The starting design is a nanobody modelled against a NIPSNAP family protein from Cyclobacteriaceae. All structures and binding effects here are computed estimates that would need confirming by experiment.

Target sequence: MKTLFGSLLLLFLSFSLWAQEQQPLENSTYYELRIYTAHPGKLQDLVKRFENHTRFLFEKAGMKNIAYFLPNDPNENKLYYILGYPDKESRDPMWQKFLNDPDWKKAYEESRKNGPLVQSIQEIYMVPAPGLNEKAISGTSGIFQLRTYTCFDNKLPDLEKRFKNHTQDLFAKQGLVNYPYFETVEKDGSQPKLVYLLGHQDLESFEQAFSNFIKDPDWIKARDESEKNGKIVERVDAVFLKTLPFSPLK

Starting nanobody: QVQLQESGGGLVQPGGSLRLSCAASGLTERIGFASWYRQAPGKERELVATTGARRGPPQYADSVKGRFTISRDNAKNTVSLQMNSLKPEDTAVYYCNLYAMSKSTAREYWGQGTQVTVSS

A model of the two together, with the target as the first chain:
Amino acid sequence: MKTLFGSLLLLFLSFSLWAQEQQPLENSTYYELRIYTAHPGKLQDLVKRFENHTRFLFEKAGMKNIAYFLPNDPNENKLYYILGYPDKESRDPMWQKFLNDPDWKKAYEESRKNGPLVQSIQEIYMVPAPGLNEKAISGTSGIFQLRTYTCFDNKLPDLEKRFKNHTQDLFAKQGLVNYPYFETVEKDGSQPKLVYLLGHQDLESFEQAFSNFIKDPDWIKARDESEKNGKIVERVDAVFLKTLPFSPLK
Amino acid sequence: QVQLQESGGGLVQPGGSLRLSCAASGLTERIGFASWYRQAPGKERELVATTGARRGPPQYADSVKGRFTISRDNAKNTVSLQMNSLKPEDTAVYYCNLYAMSKSTAREYWGQGTQVTVSS
Repeated sequence: MKTLFGSLLLLFLSFSLWAQEQQPLENSTYYELRIYTAHPGKLQDLVKRFENHTRFLFEKAGMKNIAYFLPNDPNENKLYYILGYPDKESRDPMWQKFLNDPDWKKAYEESRKNGPLVQSIQEIYMVPAPGLNEKAISGTSGIFQLRTYTCFDNKLPDLEKRFKNHTQDLFAKQGLVNYPYFETVEKDGSQPKLVYLLGHQDLESFEQAFSNFIKDPDWIKARDESEKNGKIVERVDAVFLKTLPFSPLK
Repeated sequence: QVQLQESGGGLVQPGGSLRLSCAASGLTERIGFASWYRQAPGKERELVATTGARRGPPQYADSVKGRFTISRDNAKNTVSLQMNSLKPEDTAVYYCNLYAMSKSTAREYWGQGTQVTVSS
């Protein structure tokens, strides 16, 4: 009888260790990237409100915390974060539950005793990019680049095919870490943009790795082949970010 | 508002030299690394030369090693390609490509291209 109890305890510990490595995108089908611009001198207070209050109240309302970042440049005054929702229809009810929570109302008013914290908010709705998250790509990174691709009309499928068949592997070849890939959901029904996070150890290593990727003959061949019928990408916007200590995705 | 303008192309005899220049106007970021590409009619675009990243040496296509030299002047935001001992096979449109980088952002820029013709 004593040996059976010890064996059962070891099984529970083993299961618990495996559960700790579960991917952050599981159980969500709809996502939101939110970019807060803080008033001058207020970013630290805004981050403190998230660290101590907001992130817990999101979970209480049913939202999933995915990632939290600050810009790599300390002079930028922004907070980037990603939430997950079970589905698109869940988003607005969950936000109403959060906004009406007395604990949120208290934390919100307390944080603003010395004036408002947030100057503006950008909200970007997203879904997982089809076929681009199947390889469970993840890691631990010291620097992230949030990359947003705007394609020429009707070219997003060509871009995603190139990523699936070539680009993700060619990034990994250079030590760049593929994090989750998303398509935007545009209010006006226009073509989605591709949004993803690419990681590396530090800024200098990222720059070197990306330079090596750009000059890789396999990449040059893949890009040229994909563009035989015209250019695919109109613009790439990229920002360097670092995770906050409480970010689930690292 | 950022514009890249290539210059220095033209017609030259075999064995001659040209110096291509790529000037970036309106650029507020640092040039992280820069490249020259070329495309001849009916051929795929190829990388000719790259400055590499901060610590890396320049790299060149095998077909131009020892003849071409890439350089940059960060104070003027210019990148140059010195092309010596030119051959008819070097005839192509040459494109400048810049990756501008800062602590916070990165952006790729392409020039419009400049024609190099090597003919006797």

Numbering runs sequentially along each chain, not by an antibody scheme. The binder's Phe33 and Tyr99 rest against the target's helical Phe210 and Ile214, while its Arg30 and Arg54 form salt bridges with the target's Glu207. Its CDR3 loop hydrogen-bonds, backbone to backbone, with the target's strand at Ala238 and Phe240. Below, swapped residues are always the binder's, and the residues they touch are the target's.

Is binding lower or higher with isoleucine in place of Met101?

Prediction: Higher. This CDR3 position keeps its contact with Glu207 and adds Phe240, whose ring plausibly suits a nonpolar neighbour. The variant becomes the current lead.

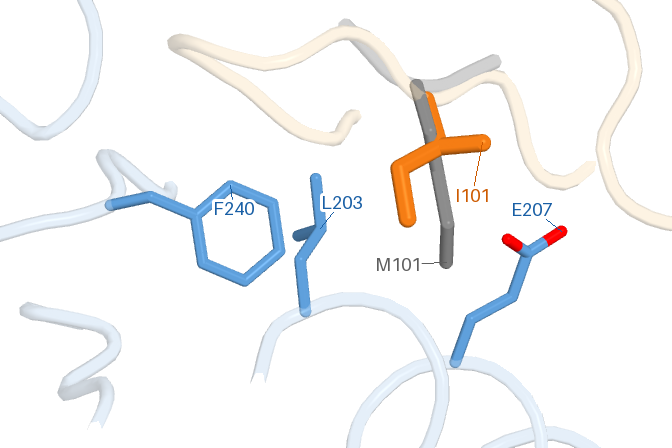
Isoleucine in place of Met101 near Leu203, Glu207 and Phe240, with the old side chain gray, the new one orange and target residues blue. Throughout, dashed lines are the polar contacts of just the one model drawn; the text counts only contacts that most of the models share.

Does a variant with glycine in place of Ala53, methionine in place of Ile101 and glycine in place of Ser102 bind better than the current lead?

Prediction: No, it is far poorer, with no reliable placement on the target. In the lead, Ala53 touches Glu207 and Gln208, Ile101 meets Glu207 and Phe240, and Ser102 grazes Leu203 and Phe240. Two glycines may loosen the loops, but no single swap can be blamed.

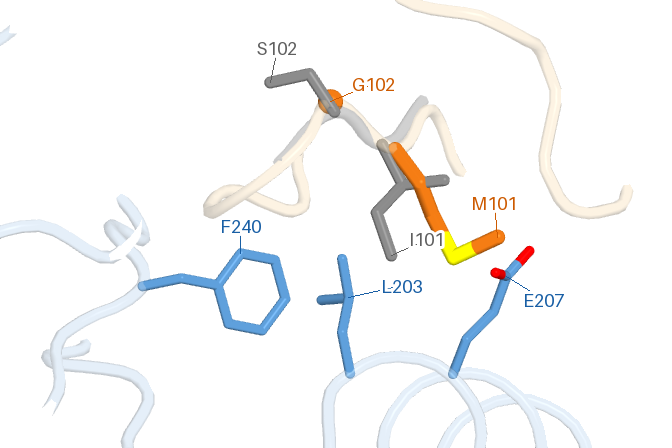
Methionine in place of Ile101 and glycine in place of Ser102, overlaid on the earlier pose near Leu203, Glu207 and Phe240.

Leucine in place of Thr105: gain, loss, or wash?

Prediction: A large loss, leaving the binding geometry uncertain. Thr105 only brushes the strand from Ala238 to Phe240. Leucine is larger and lacks a hydroxyl, so it may fit poorly where the backbones meet.

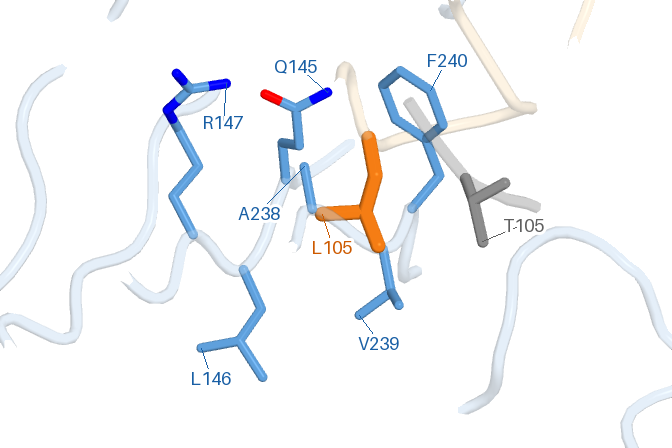
Leucine in place of Thr105, overlaid on the earlier pose near Gln145, Arg147 and Ala238 to Phe240.

Does binding fall or rise with serine in place of Gly32 and proline in place of Ala53?

Prediction: It rises. In CDR1, Ser32 hydrogen-bonds to Glu207, which glycine scarcely reached. In CDR2, Pro53 retains Glu207 and Gln208, adds Ser211 and may stiffen the loop. The binder's Ile101 also picks up Leu203. Either swap could be responsible, and both pass into the current lead.

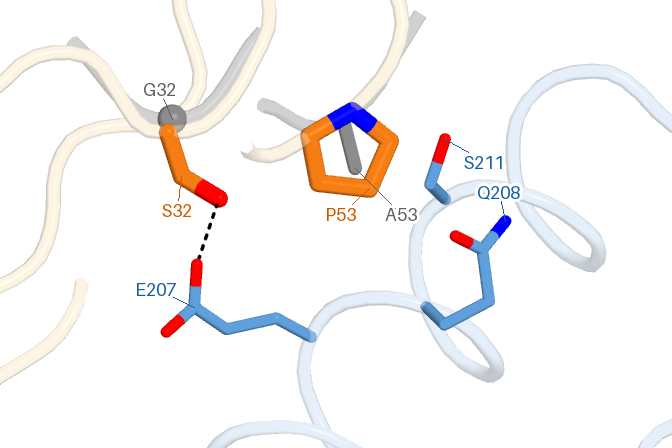
Proline in place of Ala53 and serine in place of Gly32, beside Glu207, Gln208 and Ser211.

Would methionine in place of Ile101 make a better binder than the current lead?

Prediction: Yes, a better one, so methionine returns to the lead. It touches Glu207 and Phe240 but not Leu203. The binder's Ser32 and Arg54 now pack against Glu207, while its Tyr99 loses a hydrogen bond to Gln145. These mixed changes leave the cause unclear, though the reversal suggests that the preference here depends on the surrounding residues.

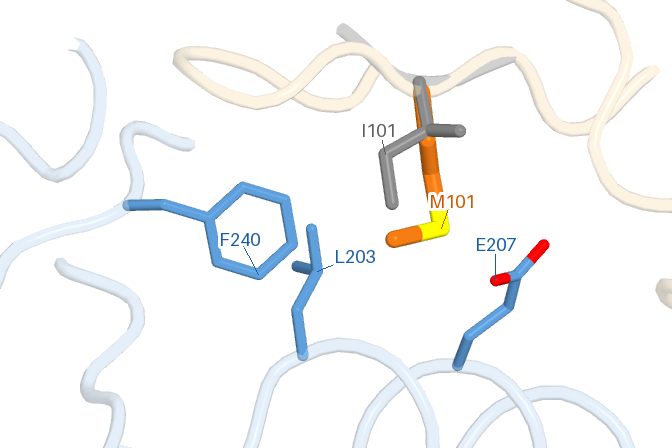
Methionine in place of Ile101, with Leu203, Glu207 and Phe240.

Leucine in place of Phe33, phenylalanine in place of Tyr99 and leucine in place of Glu108: gain, loss, or wash?

Prediction: A gain, and all three enter the current lead. Leu33 keeps Ser211 and Ile214 and adds Lys215, while Phe99 stays on Phe210 and Ile214. Glu108 hardly touched Arg223, whereas Leu108 settles against Ile214. Together they probably give that nonpolar patch a better cover.

The binder's framework also engages: Tyr37 hydrogen-bonds to the Ile214 backbone and touches Ile220, and Glu44 meets Lys221. In exchange, its Arg54 lets go of Glu207, and its Gln59 loses a hydrogen bond to Lys215.

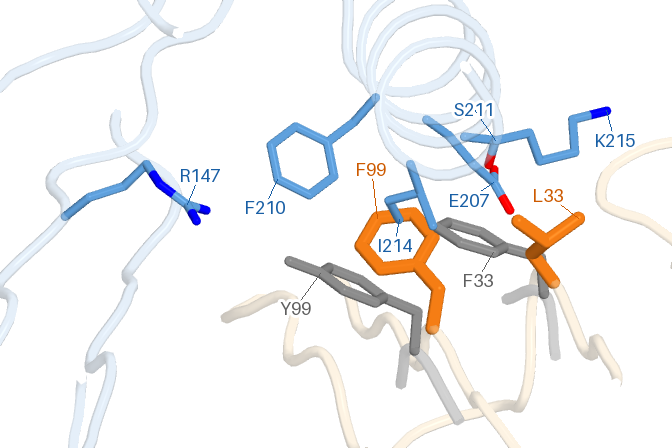
Leucine in place of Phe33 and phenylalanine in place of Tyr99, near Phe210, Ser211, Ile214 and Lys215.

Is binding lower or higher with asparagine in place of Ser102 and alanine in place of Lys103?

Prediction: Neither; it is essentially the same, and the lead stays. Asn102 skims Phe240 as serine did. Ala103 still touches Asp73 and keeps the hydrogen bond to Asn72, which uses the backbone and needs no lysine. The binder's Arg45 loses Ile220 and its salt bridge to Asp224, with little apparent net cost.

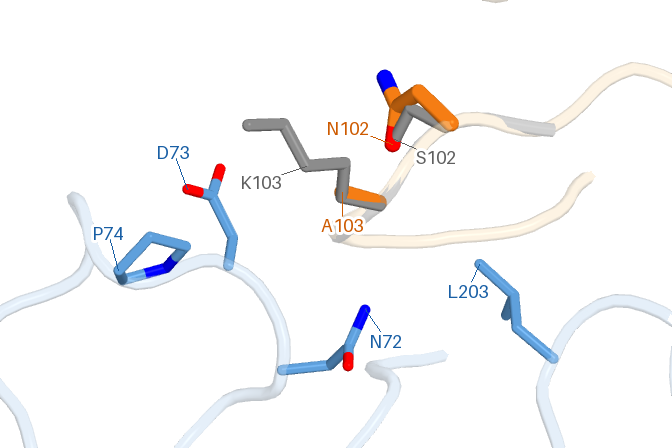
Alanine in place of Lys103 and asparagine in place of Ser102, near Asn72, Asp73, Pro74 and Leu203.

Is the current lead improved by leucine in place of Arg30, tryptophan in place of Phe99 and arginine in place of Ser104?

Prediction: No, this is a far poorer binder, without a dependable pose. Leucine cannot reproduce Arg30's salt bridge to Glu207. Tryptophan may crowd Phe210 and Ile214, and arginine may be too long where Ser104 hydrogen-bonds to Glu76. Their separate effects are unknown.

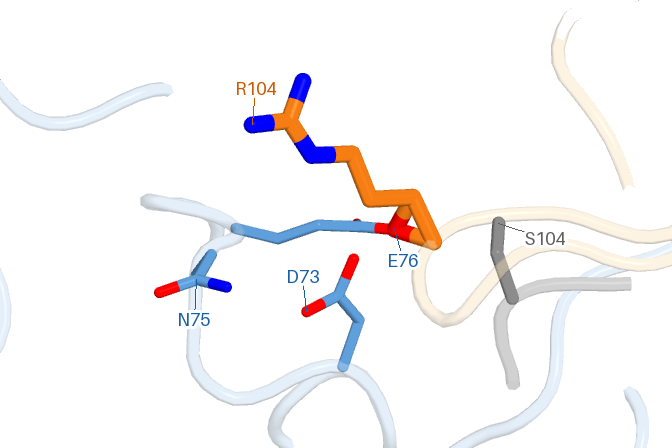
Arginine in place of Ser104, near Asp73, Asn75 and Glu76.

Tyrosine in place of Ser104: gain, loss, or wash?

Prediction: A large loss. Tyr104 retains the Asp73 contact and the backbone bond to Phe240, but the hydrogen bond to Glu76 disappears, and the binder's Lys103 comes off Asp73. Serine's short reach probably positions a hydroxyl where tyrosine cannot.

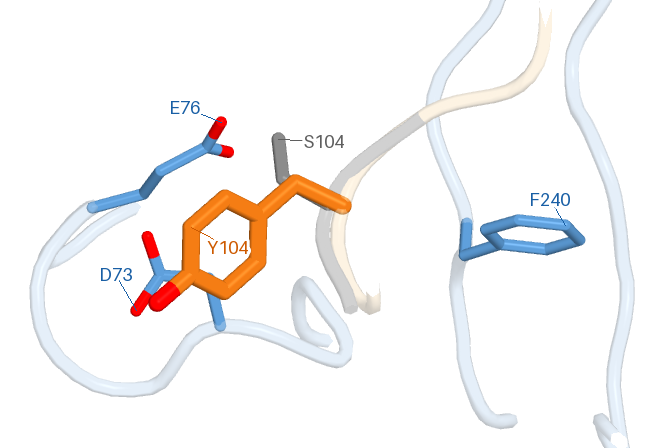
Tyrosine in place of Ser104, with Asp73, Glu76 and Phe240.

Does binding go down or up with glycine in place of Arg54 and proline in place of Ser102?

Prediction: Far down, and no convincing complex emerges. Glycine gives up Arg54's packing and salt bridge with Glu204. Ser102 has little contact beyond a glance at Phe240, but proline could distort CDR3. Either change might account for the drop.

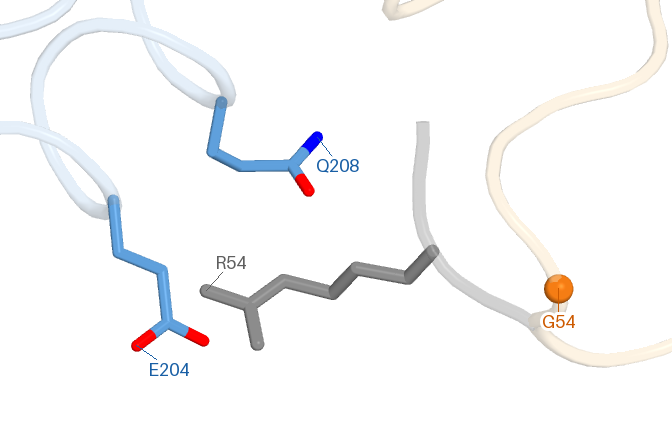
Glycine in place of Arg54, overlaid on the earlier pose near Glu204 and Gln208.

Does leucine in place of Lys103 give a better binder than the current lead?

Prediction: No, they are on par, and lysine stays. Leucine preserves both the backbone bond to Asn72 and the contact with Asp73. As with alanine, the positive charge seems dispensable despite the nearby acid.

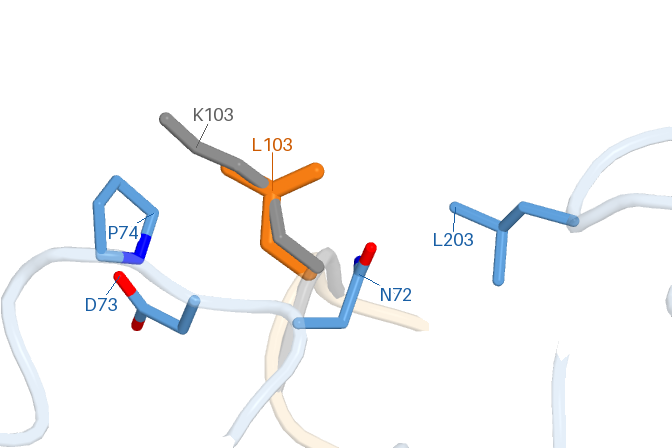
Leucine in place of Lys103, near Asn72, Asp73, Pro74 and Leu203.

Isoleucine in place of Arg54, asparagine in place of Ser104 and alanine in place of Leu108: gain, loss, or wash?

Prediction: A large loss, with the pose unresolved. Isoleucine cannot form a salt bridge with Glu204, asparagine may not match serine's bond to Glu76, and alanine offers less surface to Ile214. Any of these could matter.

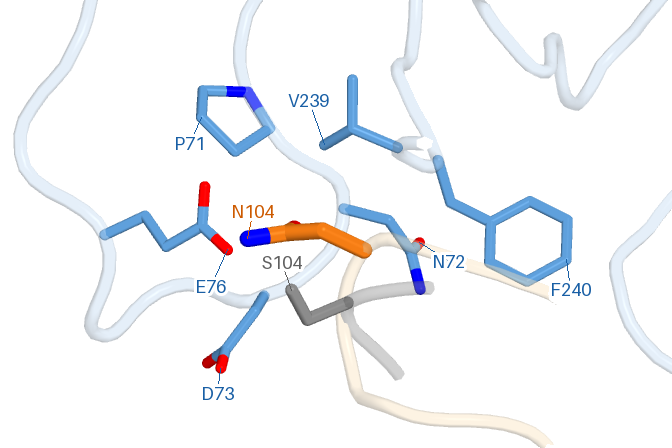
Asparagine in place of Ser104, overlaid on the earlier pose near Asn72, Asp73, Glu76 and Phe240.

Is binding weaker or stronger with serine in place of Leu33 and histidine in place of Phe99?

Prediction: Much weaker, and the placement is unreliable. In the lead, Leu33 lies along Ser211, Ile214 and Lys215, and Phe99 covers Phe210 and Ile214. Two polar replacements probably leave that greasy surface poorly matched.

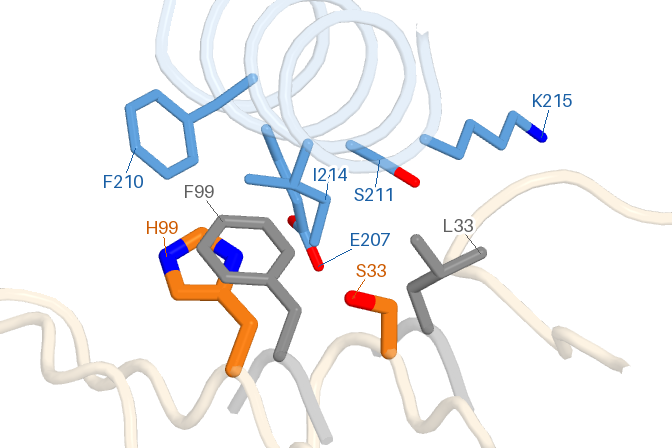
Histidine in place of Phe99 and serine in place of Leu33, near Phe210, Ser211, Ile214 and Lys215.

Would phenylalanine in place of Leu33, phenylalanine in place of Met101 and serine in place of Thr105 outdo the current lead?

Prediction: No, the variant is far poorer and has no trustworthy pose. Earlier leads accommodate Phe33 beside Ile214. A rigid ring may fit worse than Met101 among Leu203, Glu207 and Phe240, and serine might hold Thr105's hydrogen bond to the Ala238 backbone less firmly. The cause is not isolated.

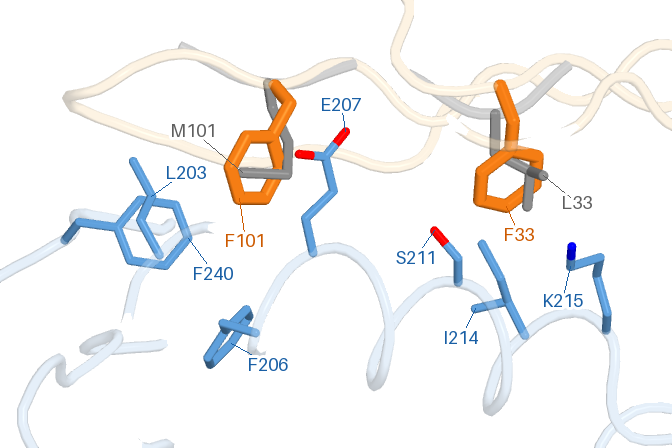
Phenylalanine in place of both Met101 and Leu33, near Leu203, Glu207, Ile214 and Phe240.

Aspartate in place of Ala106: gain, loss, or wash?

Prediction: A large loss, with no clear way of docking. Ala106 sits against Phe240, and pressing a charged, water-seeking group onto that ring is probably costly.

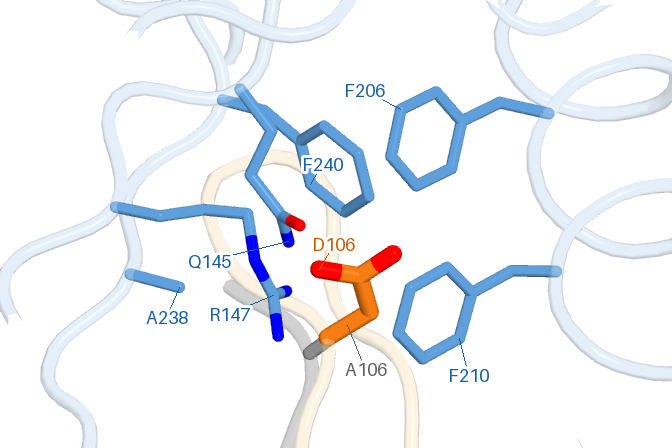
Aspartate in place of Ala106, overlaid on the earlier pose near Phe206, Phe210, Ala238 and Phe240.

The best design overall carries Ser32, Leu33, Pro53, Phe99 and Leu108, with the original Met101 restored. It is predicted to bind far better than the starting nanobody, and its interface is modelled with confidence.

Final sequence: QVQLQESGGGLVQPGGSLRLSCAASGLTERISLASWYRQAPGKERELVATTGPRRGPPQYADSVKGRFTISRDNAKNTVSLQMNSLKPEDTAVYYCNLFAMSKSTARLYWGQGTQVTVSS

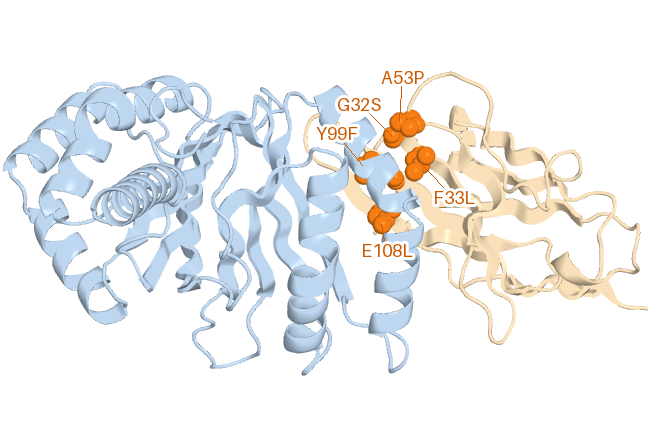
The final complex, with the target pale blue, the binder pale orange and side chains that differ from the start as orange spheres.

The predictions favor nonpolar cover for the target's helix around Phe210 and Ile214, supplied by the binder's Leu33, Phe99 and Leu108. They also favor polar partners for the target's acids, with Arg30 and Ser32 at Glu207 and Arg54 at Glu204, and compact Pro53 alongside. Much of this support comes from combined swaps.

Along the target's strand and neighbouring loop, they favor flexible Met101 followed by small residues: Ser104 for Glu76, Thr105 for the Ala238 backbone and Ala106 against Phe240. Binder position 103 tolerates several side chains because it bonds through its backbone. The clearest things to avoid are bulk at binder positions 104 and 105 and a negative charge at 106. Polar residues over the nonpolar patch, removal of the arginines, and glycine or proline at 102 also look risky, though each appears only alongside other swaps.